Mutating a minibinder against a BlaI/MecI/CopY family regulator

The target is a BlaI/MecI/CopY family transcriptional regulator from Lachnospiraceae.

Target sequence: MQTLTRKEEQIMQAVWQIGHPCLISEILKKDTTLKRNTVAPGIITLTKKGYLKVDSIGKSMTRTGRAYAPIVTQHAYDEQQKLIQCVVDSQTTKDGILNYIQLLIDTNQADDAFRANLKEKIEK

Starting binder: SESEEIEKDYLRRLDELIDKIDVTERRLVELLILELQYPDGSEEAKKVQKEIRATRRKLKEEQQEFEDTYDAFADFLEDVGEDEDEDFDDDFED

Computed backbone of the complex, before any changes:
């Protein structure tokens, strides 16, 4: 999954916050700092990158517009970015993995099952 | 028209950069995995780490070129007033 530029990420944040297949006009209303001439090229690049798809016009849309739906969820993107950043910023891949585990703990994403499994693996 | 040809050139350049970045990202992942196969501090690990740093620099350069090209395209579209070609909104009459 390819990384996004700041403008592409800003577009995706708007799409994810909308929460349903959406038109360019809805994206512009969601984030008024975006311009149509920034969003339109971004739809093309985000579709090429596999983040967006054209949704069916005849099912859940108005009569005149294409709606775009996310292929990549916000959660999947956020977790990928956290993991990659931890590994890439560390001197070794192993240190990166340890730093990612620490991030999960520090942000309360390490539930009881995860902690038990981790402890078991460490004590072998 | 001339503006249509310029638009097509921007789209081609962006498309090529997306593919180029994809190749560089895949190489970076391969190198990170390769590093795991060598003992910490080994000569092999050090060689891989050097290549990781070089590949990260290349990736940043390609990403910067993509962002610059993207921004230039958006500016071009603003200058020529090409907003009506994207009439795919759900609501043309409230």
């Amino acid at each position: 999954m390819q990384t996004l530029t700041r403008k592409e990420e800003q577009i995706m944040q708007a799409v994810w916050q909308i929460g349903h297949p959406c038109l360019i006009s809805e994206i512009l209303k969601k984030d008024t700092t975006l311009k149509r001439n920034t969003v339109a090229p971004g739809i093309i690049t985000l579709t090429k990158k596999g983040y967006l798809k054209v949704d069916s016009i005849g099912k859940s849309m108005t009569r005149t517009g294409r709606a775009y739906a996310p292929i990549v969820t916000q959660h999947a993107y956020d977790e990928q970015q956290k993991l990659i950043q931890c590994v890439v910023d560390s001197q070794t891949t192993k240190d990166g993995i340890l730093n990612y585990i620490q991030l999960l703990i520090d942000t309360n994403q390490a539930d009881d099952a995860f902690r038990a499994n981790l402890k078991e693996k460490i004590e072998k | 028209s001339e503006s249509e040809e310029i638009e097509k050139d921007y789209l081609r350049r962006l498309d090529e950069l997306i593919d180029k970045i994809d190749v560089t990202e895949r190489r970076l992942v391969e190198l990170l995995i390769l590093e795991l196969q060598y003992p910490d501090g080994s000569e092999e690990a050090k060689k891989v780490q050097k290549e990781i740093r070089a590949t990260r620099r290349k990736l940043k350069e390609e990403q910067q070129e993509f962002e610059d090209t993207y921004d230039a395209f958006a500016d071009f579209l603003e200058d020529v007033g090409e907003d009506e070609d994207e009439d795919f909104d759900d609501d043309f009459e409230d």

Nothing here is measured: every structure and every effect on binding is a computer prediction.

The first design mutates the binder's second helix with Gln49→Tyr/Asp71→Trp. Gln49 grazes target Gln91 and Thr92, and Asp71 forms a salt bridge with target Lys7. Predicted affinity is lower. Trp71 rests against Lys7 and target Thr38, Tyr49 finds no steady partner, and binder Arg56 loses target Val88. The new aromatics apparently fail to repay the losses.

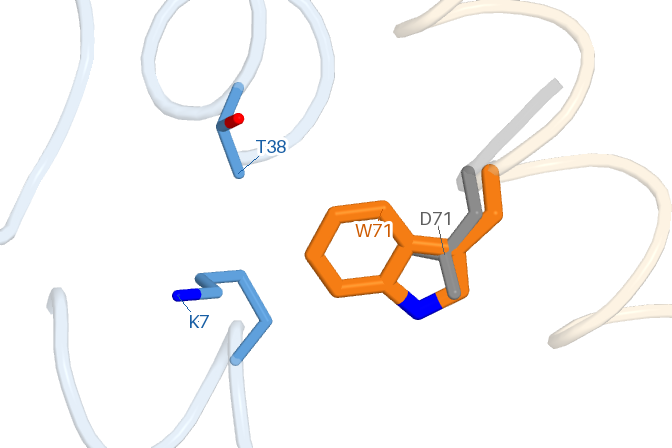
Asp71→Trp beside Lys7 and Thr38, with the old side chain gray, the new one orange and target residues blue. These views use one predicted model apiece and draw its polar contacts as dashes; the text goes by what most predictions agree on, which may be fewer bonds.

Ile18→Ala shortens a first-helix residue that packs against target Thr45, Lys48 and Lys49 and makes a backbone hydrogen bond to Gln2. Predicted affinity decreases sharply, and no reliable binding pose emerges. Alanine is probably too small to fill this spot.

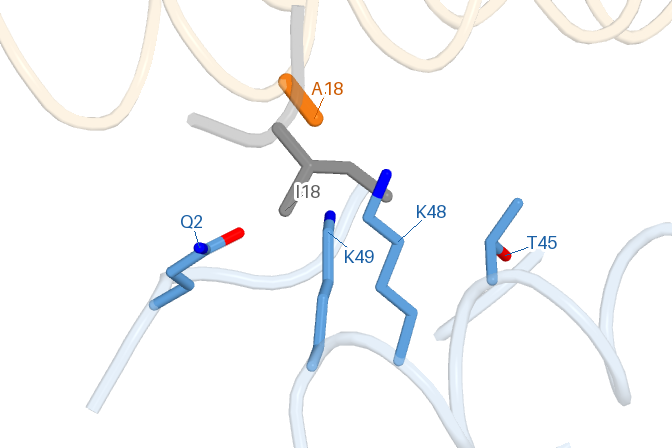
Ile18→Ala with target Gln2, Thr45, Lys48 and Lys49.

Asp40→Asn neutralizes a loop residue that forms a salt bridge with target Lys94. Predicted affinity increases, making this the parent sequence. Asn40 only brushes Lys94, but binder Tyr38 gains a backbone hydrogen bond to it, perhaps because the loop settles differently. Binder Asp71 also releases target Lys7, so neither salt bridge looks essential.

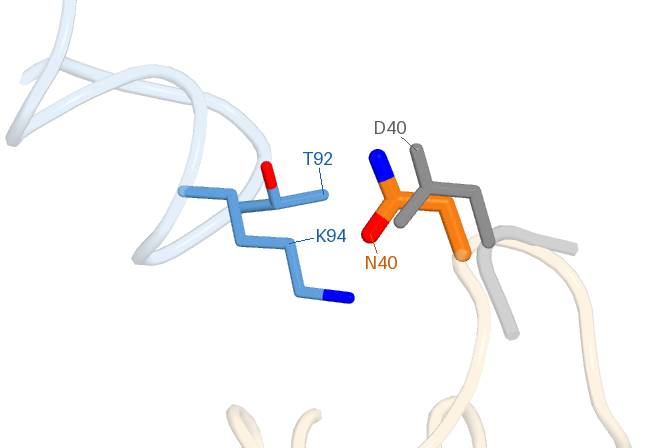
Asp40→Asn near target Thr92 and Lys94.

Leu14→Glu replaces a first-helix leucine lying against target Thr45. The design scores far below the parent sequence and has no dependable pose. Burying a carboxylate where a nonpolar side chain sat is a likely cause.

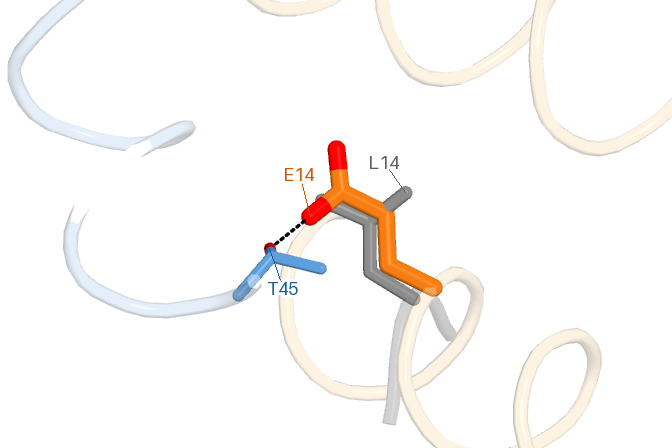
Leu14→Glu next to target Thr45.

Next is Tyr70→Asn/Phe88→Tyr. In the second helix, Tyr70 packs against target Lys7, Thr38, Pro41 and Gly42 and hydrogen-bonds to the backbone of Thr38 and Gly42. Phe88, in the third, skims target Arg36 and Arg63. Predicted affinity is much lower, with no convincing placement. Losing the well-connected Tyr70 is the likelier cause, though neither mutation is tested alone.

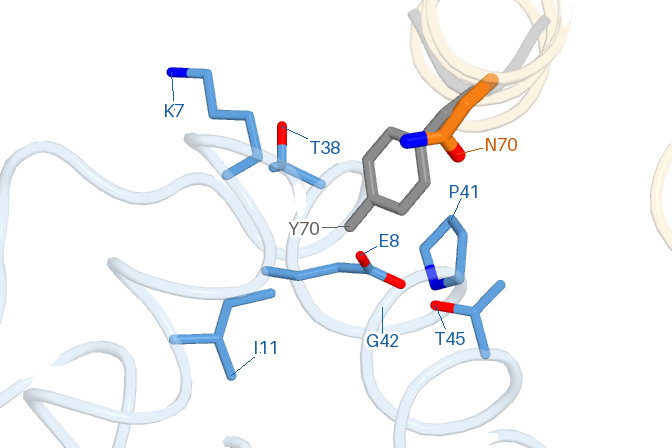
Tyr70→Asn overlaid on the earlier pose, among target residues including Lys7, Thr38, Pro41 and Gly42.

Asp15→Leu/Asp89→Leu removes two acids. Asp15, in the first helix, forms a salt bridge with target Lys48, while Asp89, in the third, touches target Leu23 and hydrogen-bonds to Ser25. Predicted affinity is higher, and both mutations join the parent sequence. Leu15 packs against Lys48, plausibly along its nonpolar stem, and Leu89 meets target Gly65. Either leucine could supply the gain.

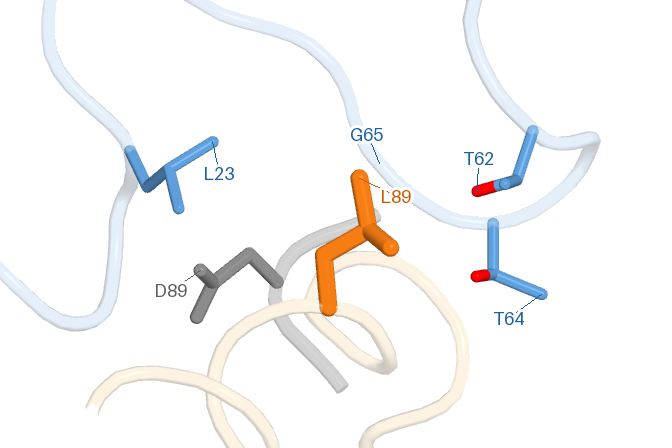
Asp89→Leu near target Leu23, Thr64 and Gly65, with the old binder overlaid on the new pose.

Leu11→Val/Tyr70→Asp shrinks both Leu11, the first helix's contact with target Ile44, and Tyr70, which sits against target Lys7 and Gly42. Predicted affinity decreases steeply. The binder shifts, with Val11 still on Ile44 but Asp70 hardly reaching Lys7. The tyrosine's backbone hydrogen bonds are gone, again suggesting that a short polar residue cannot replace it, although Val11 may contribute.

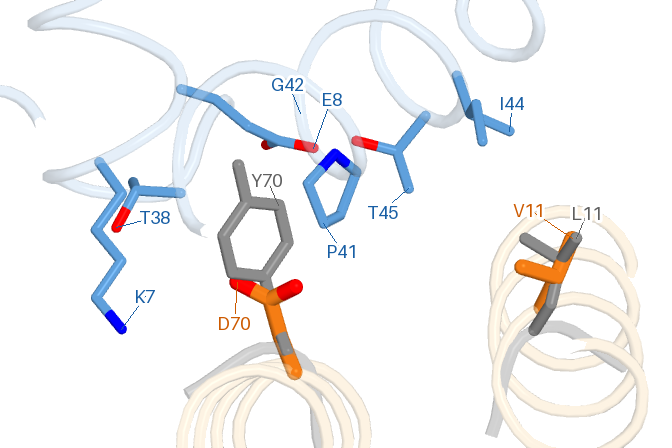
Tyr70→Asp and Leu11→Val with target residues including Lys7, Thr38, Gly42 and Ile44.

In Leu36→Met/Phe73→Arg, the first-helix leucine touches target Lys94 and the second-helix phenylalanine covers target Pro41. This pair scores well below the parent sequence. Met36 keeps Lys94 and adds target Thr93, and Arg73 stays on Pro41, so the contacts hardly explain the drop. Arginine may be a poor fit near the target's basic Lys35 and Arg36.

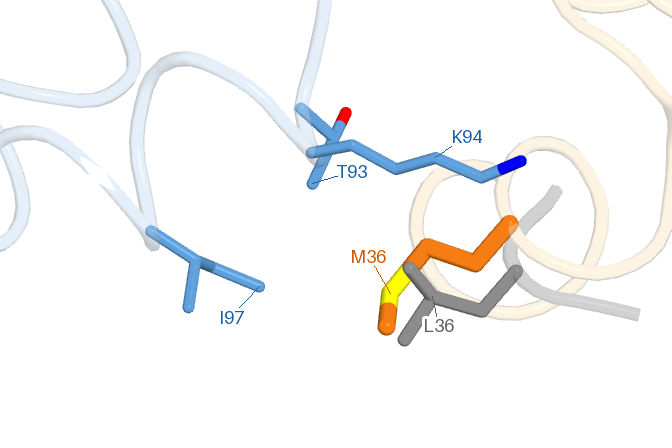
Leu36→Met beside target Thr93, Lys94 and Ile97.

Ile18→Leu/Glu67→Leu alters the isoleucine packed against target Thr45, Lys48 and Lys49, plus a second-helix glutamate touching target Thr5. Predicted affinity is far lower, and the binder's placement becomes uncertain. Together with the alanine result, this hints that isoleucine's shape matters, but Leu67 could also be responsible.

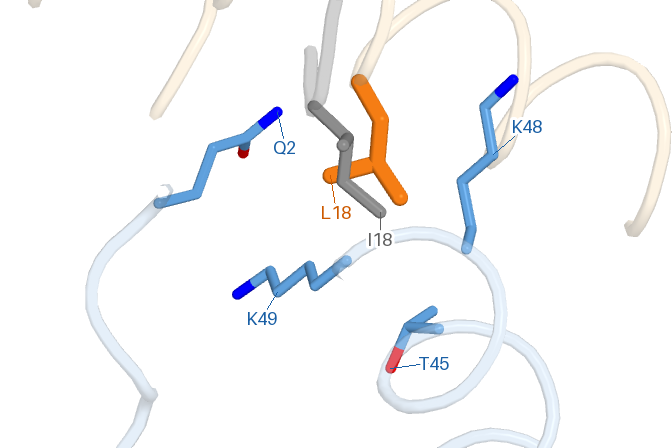
Ile18→Leu with target Gln2, Thr45, Lys48 and Lys49.

Ile21→Met/Pro39→Leu changes a first-helix contact with target Gln2 and a loop proline with no steady target partner. A large decrease in predicted affinity follows. Met21 only grazes Gln2, and Leu39 makes no lasting contact. Weaker packing or a looser loop without proline could be the reason.

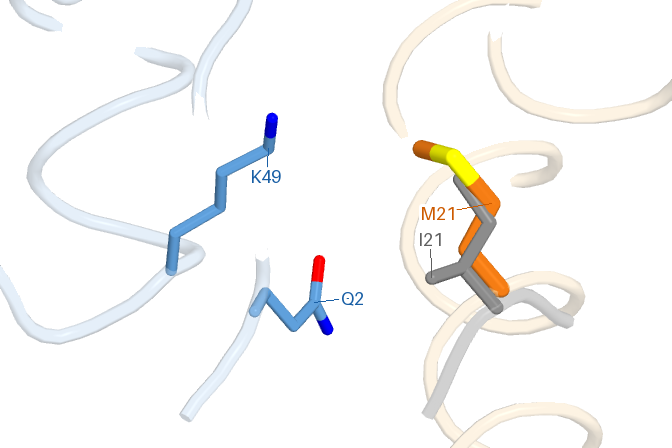
Ile21→Met near target Gln2 and Lys49.

Glu78→Asp shortens a second-helix acid that hydrogen-bonds to target Asn37. Predicted affinity is about the same, so the parent sequence stays. Asp78 keeps the bond, suggesting that either length works.

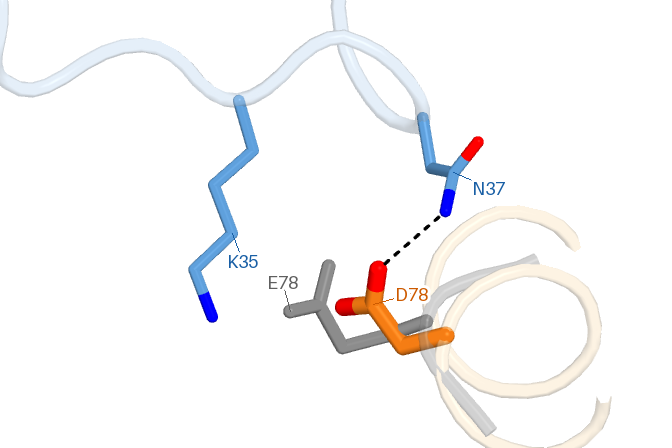
Glu78→Asp near target Lys35 and Asn37, with the old binder overlaid on the new pose.

Asp90→Phe replaces a third-helix residue in faint contact with target Ile24. The design scores level with the parent sequence and is not kept. Phe90 packs against target Ala40 and binder Asp71 regains target Lys7, yet these contacts bring no evident benefit.

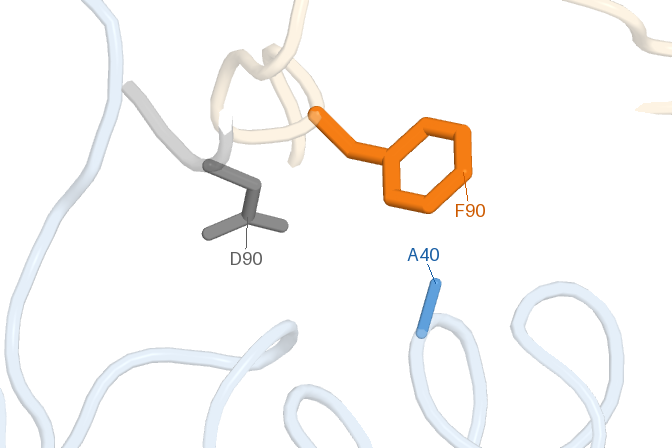
Asp90→Phe by target Ala40, with the old binder overlaid on the new pose.

Leu77→Phe/Leu89→Met swaps the second-helix leucine on target Asn37 and Pro41 and the third-helix leucine on target Gly65. Predicted affinity decreases greatly. Phe77 holds Asn37, adding a backbone hydrogen bond, but loses Pro41, while Met89 moves to target Ile44. The bulkier ring may fit poorly beside Pro41, though the two effects cannot be separated.

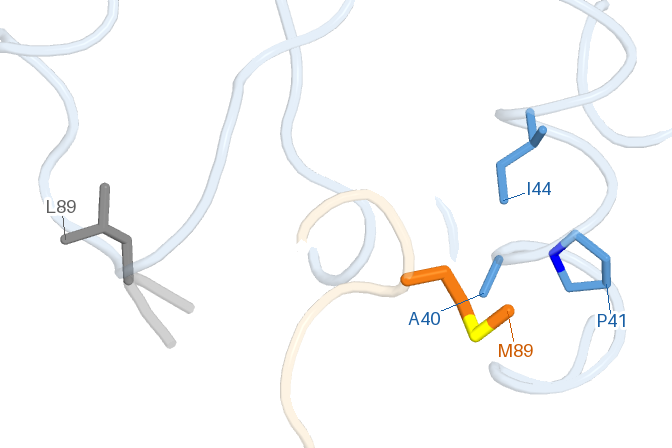
Leu89→Met near target Ala40, Pro41 and Ile44, with the old binder overlaid on the new pose.

Ala74→Ser adds a hydroxyl where the second helix lightly touches target Asn37 and Thr38. Predicted affinity is essentially unchanged, and the parent sequence stands. Ser74 hydrogen-bonds to the Asn37 backbone, which perhaps only offsets the hydroxyl's lost bonds to water.

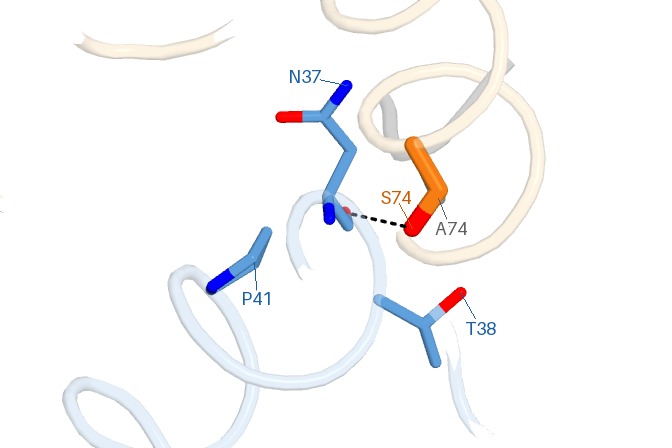
Ala74→Ser with target Asn37, Thr38 and Pro41.

Leu32→Asp/Glu86→Arg changes a first-helix leucine packed against target Thr93 and a third-helix glutamate skimming target Thr64 and Gly65. The result scores far below the parent sequence, with no trustworthy pose. Asp32 puts charge into a packing contact, and Arg86 may be repelled by this basic target. Either could account for it.

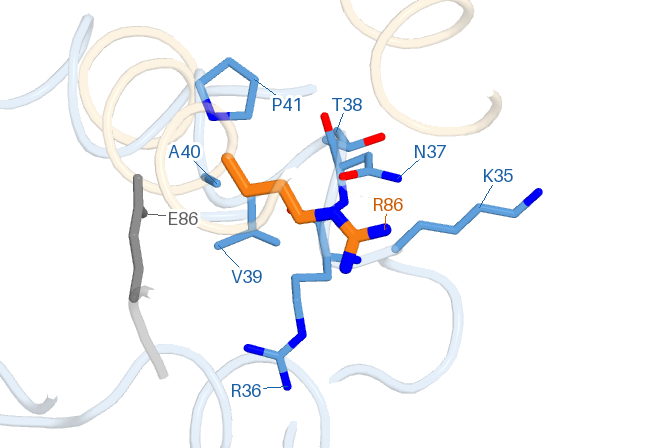
Glu86→Arg overlaid on the earlier pose, near target residues including Lys35, Arg36 and Asn37.

Tyr38→Glu/Asp85→Ile alters the loop residue whose backbone bonds to target Lys94 and a third-helix aspartate with no steady partner. Predicted affinity increases, and both mutations are kept. Glu38 retains the backbone bond, and Ile85 packs against target Arg36 and Asn37. Binder Leu89 now reaches target Ile44, and binder Glu78 trades Asn37 for a salt bridge with target Lys35. A better-seated third helix may explain the gain, as may Glu38's charge near Lys94.

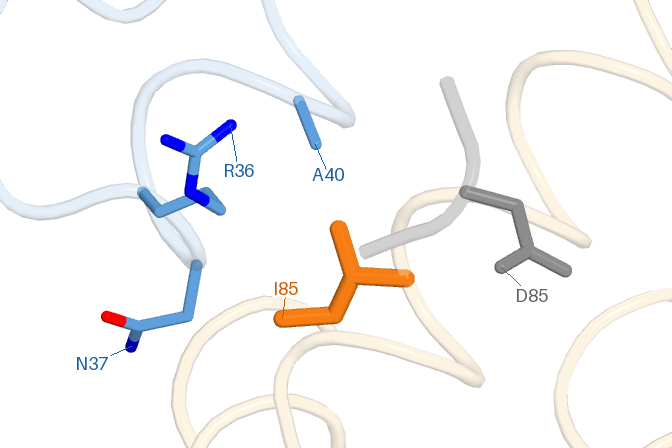
Asp85→Ile near target Arg36, Asn37 and Ala40, with the old binder overlaid on the new pose.

The best design carries Asp15→Leu/Tyr38→Glu/Asp40→Asn/Asp85→Ile/Asp89→Leu. Its predicted affinity is much higher than the starting binder's, and its interface is modelled with confidence.

Final binder: SESEEIEKDYLRRLLELIDKIDVTERRLVELLILELQEPNGSEEAKKVQKEIRATRRKLKEEQQEFEDTYDAFADFLEDVGEDEIEDFLDDFED

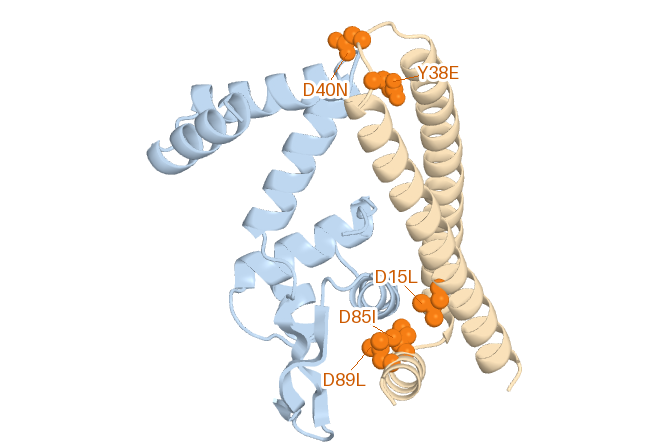
The final complex, with the target pale blue, the binder pale orange and mutated side chains as orange spheres.

The predictions favor nonpolar coverage of the target helix running from Asn37 to Lys49. The clearest evidence is for binder Leu14 and Ile18 against target Thr45, with Ile18 also reaching Lys48 and Lys49. Paired mutations suggest keeping binder Tyr70 for its ring and its hydrogen bonds to the target backbone, Phe73 and Leu77 over target Pro41, and Leu32 on target Thr93.

The higher-scoring designs also have leucine or isoleucine at binder positions 15, 85 and 89 and neutral asparagine at 40. Acids can stay around the rim, where binder Asp19, Glu78, Glu86 and Glu93 pair with target Lys48, Lys35, Arg36 and Arg66, respectively. Binder positions 74, 78 and 90 tolerate the changes tried. The predictions argue against shrinking the central packing residues or putting charge in their place, and against assuming that an extra contact or salt bridge means a better design.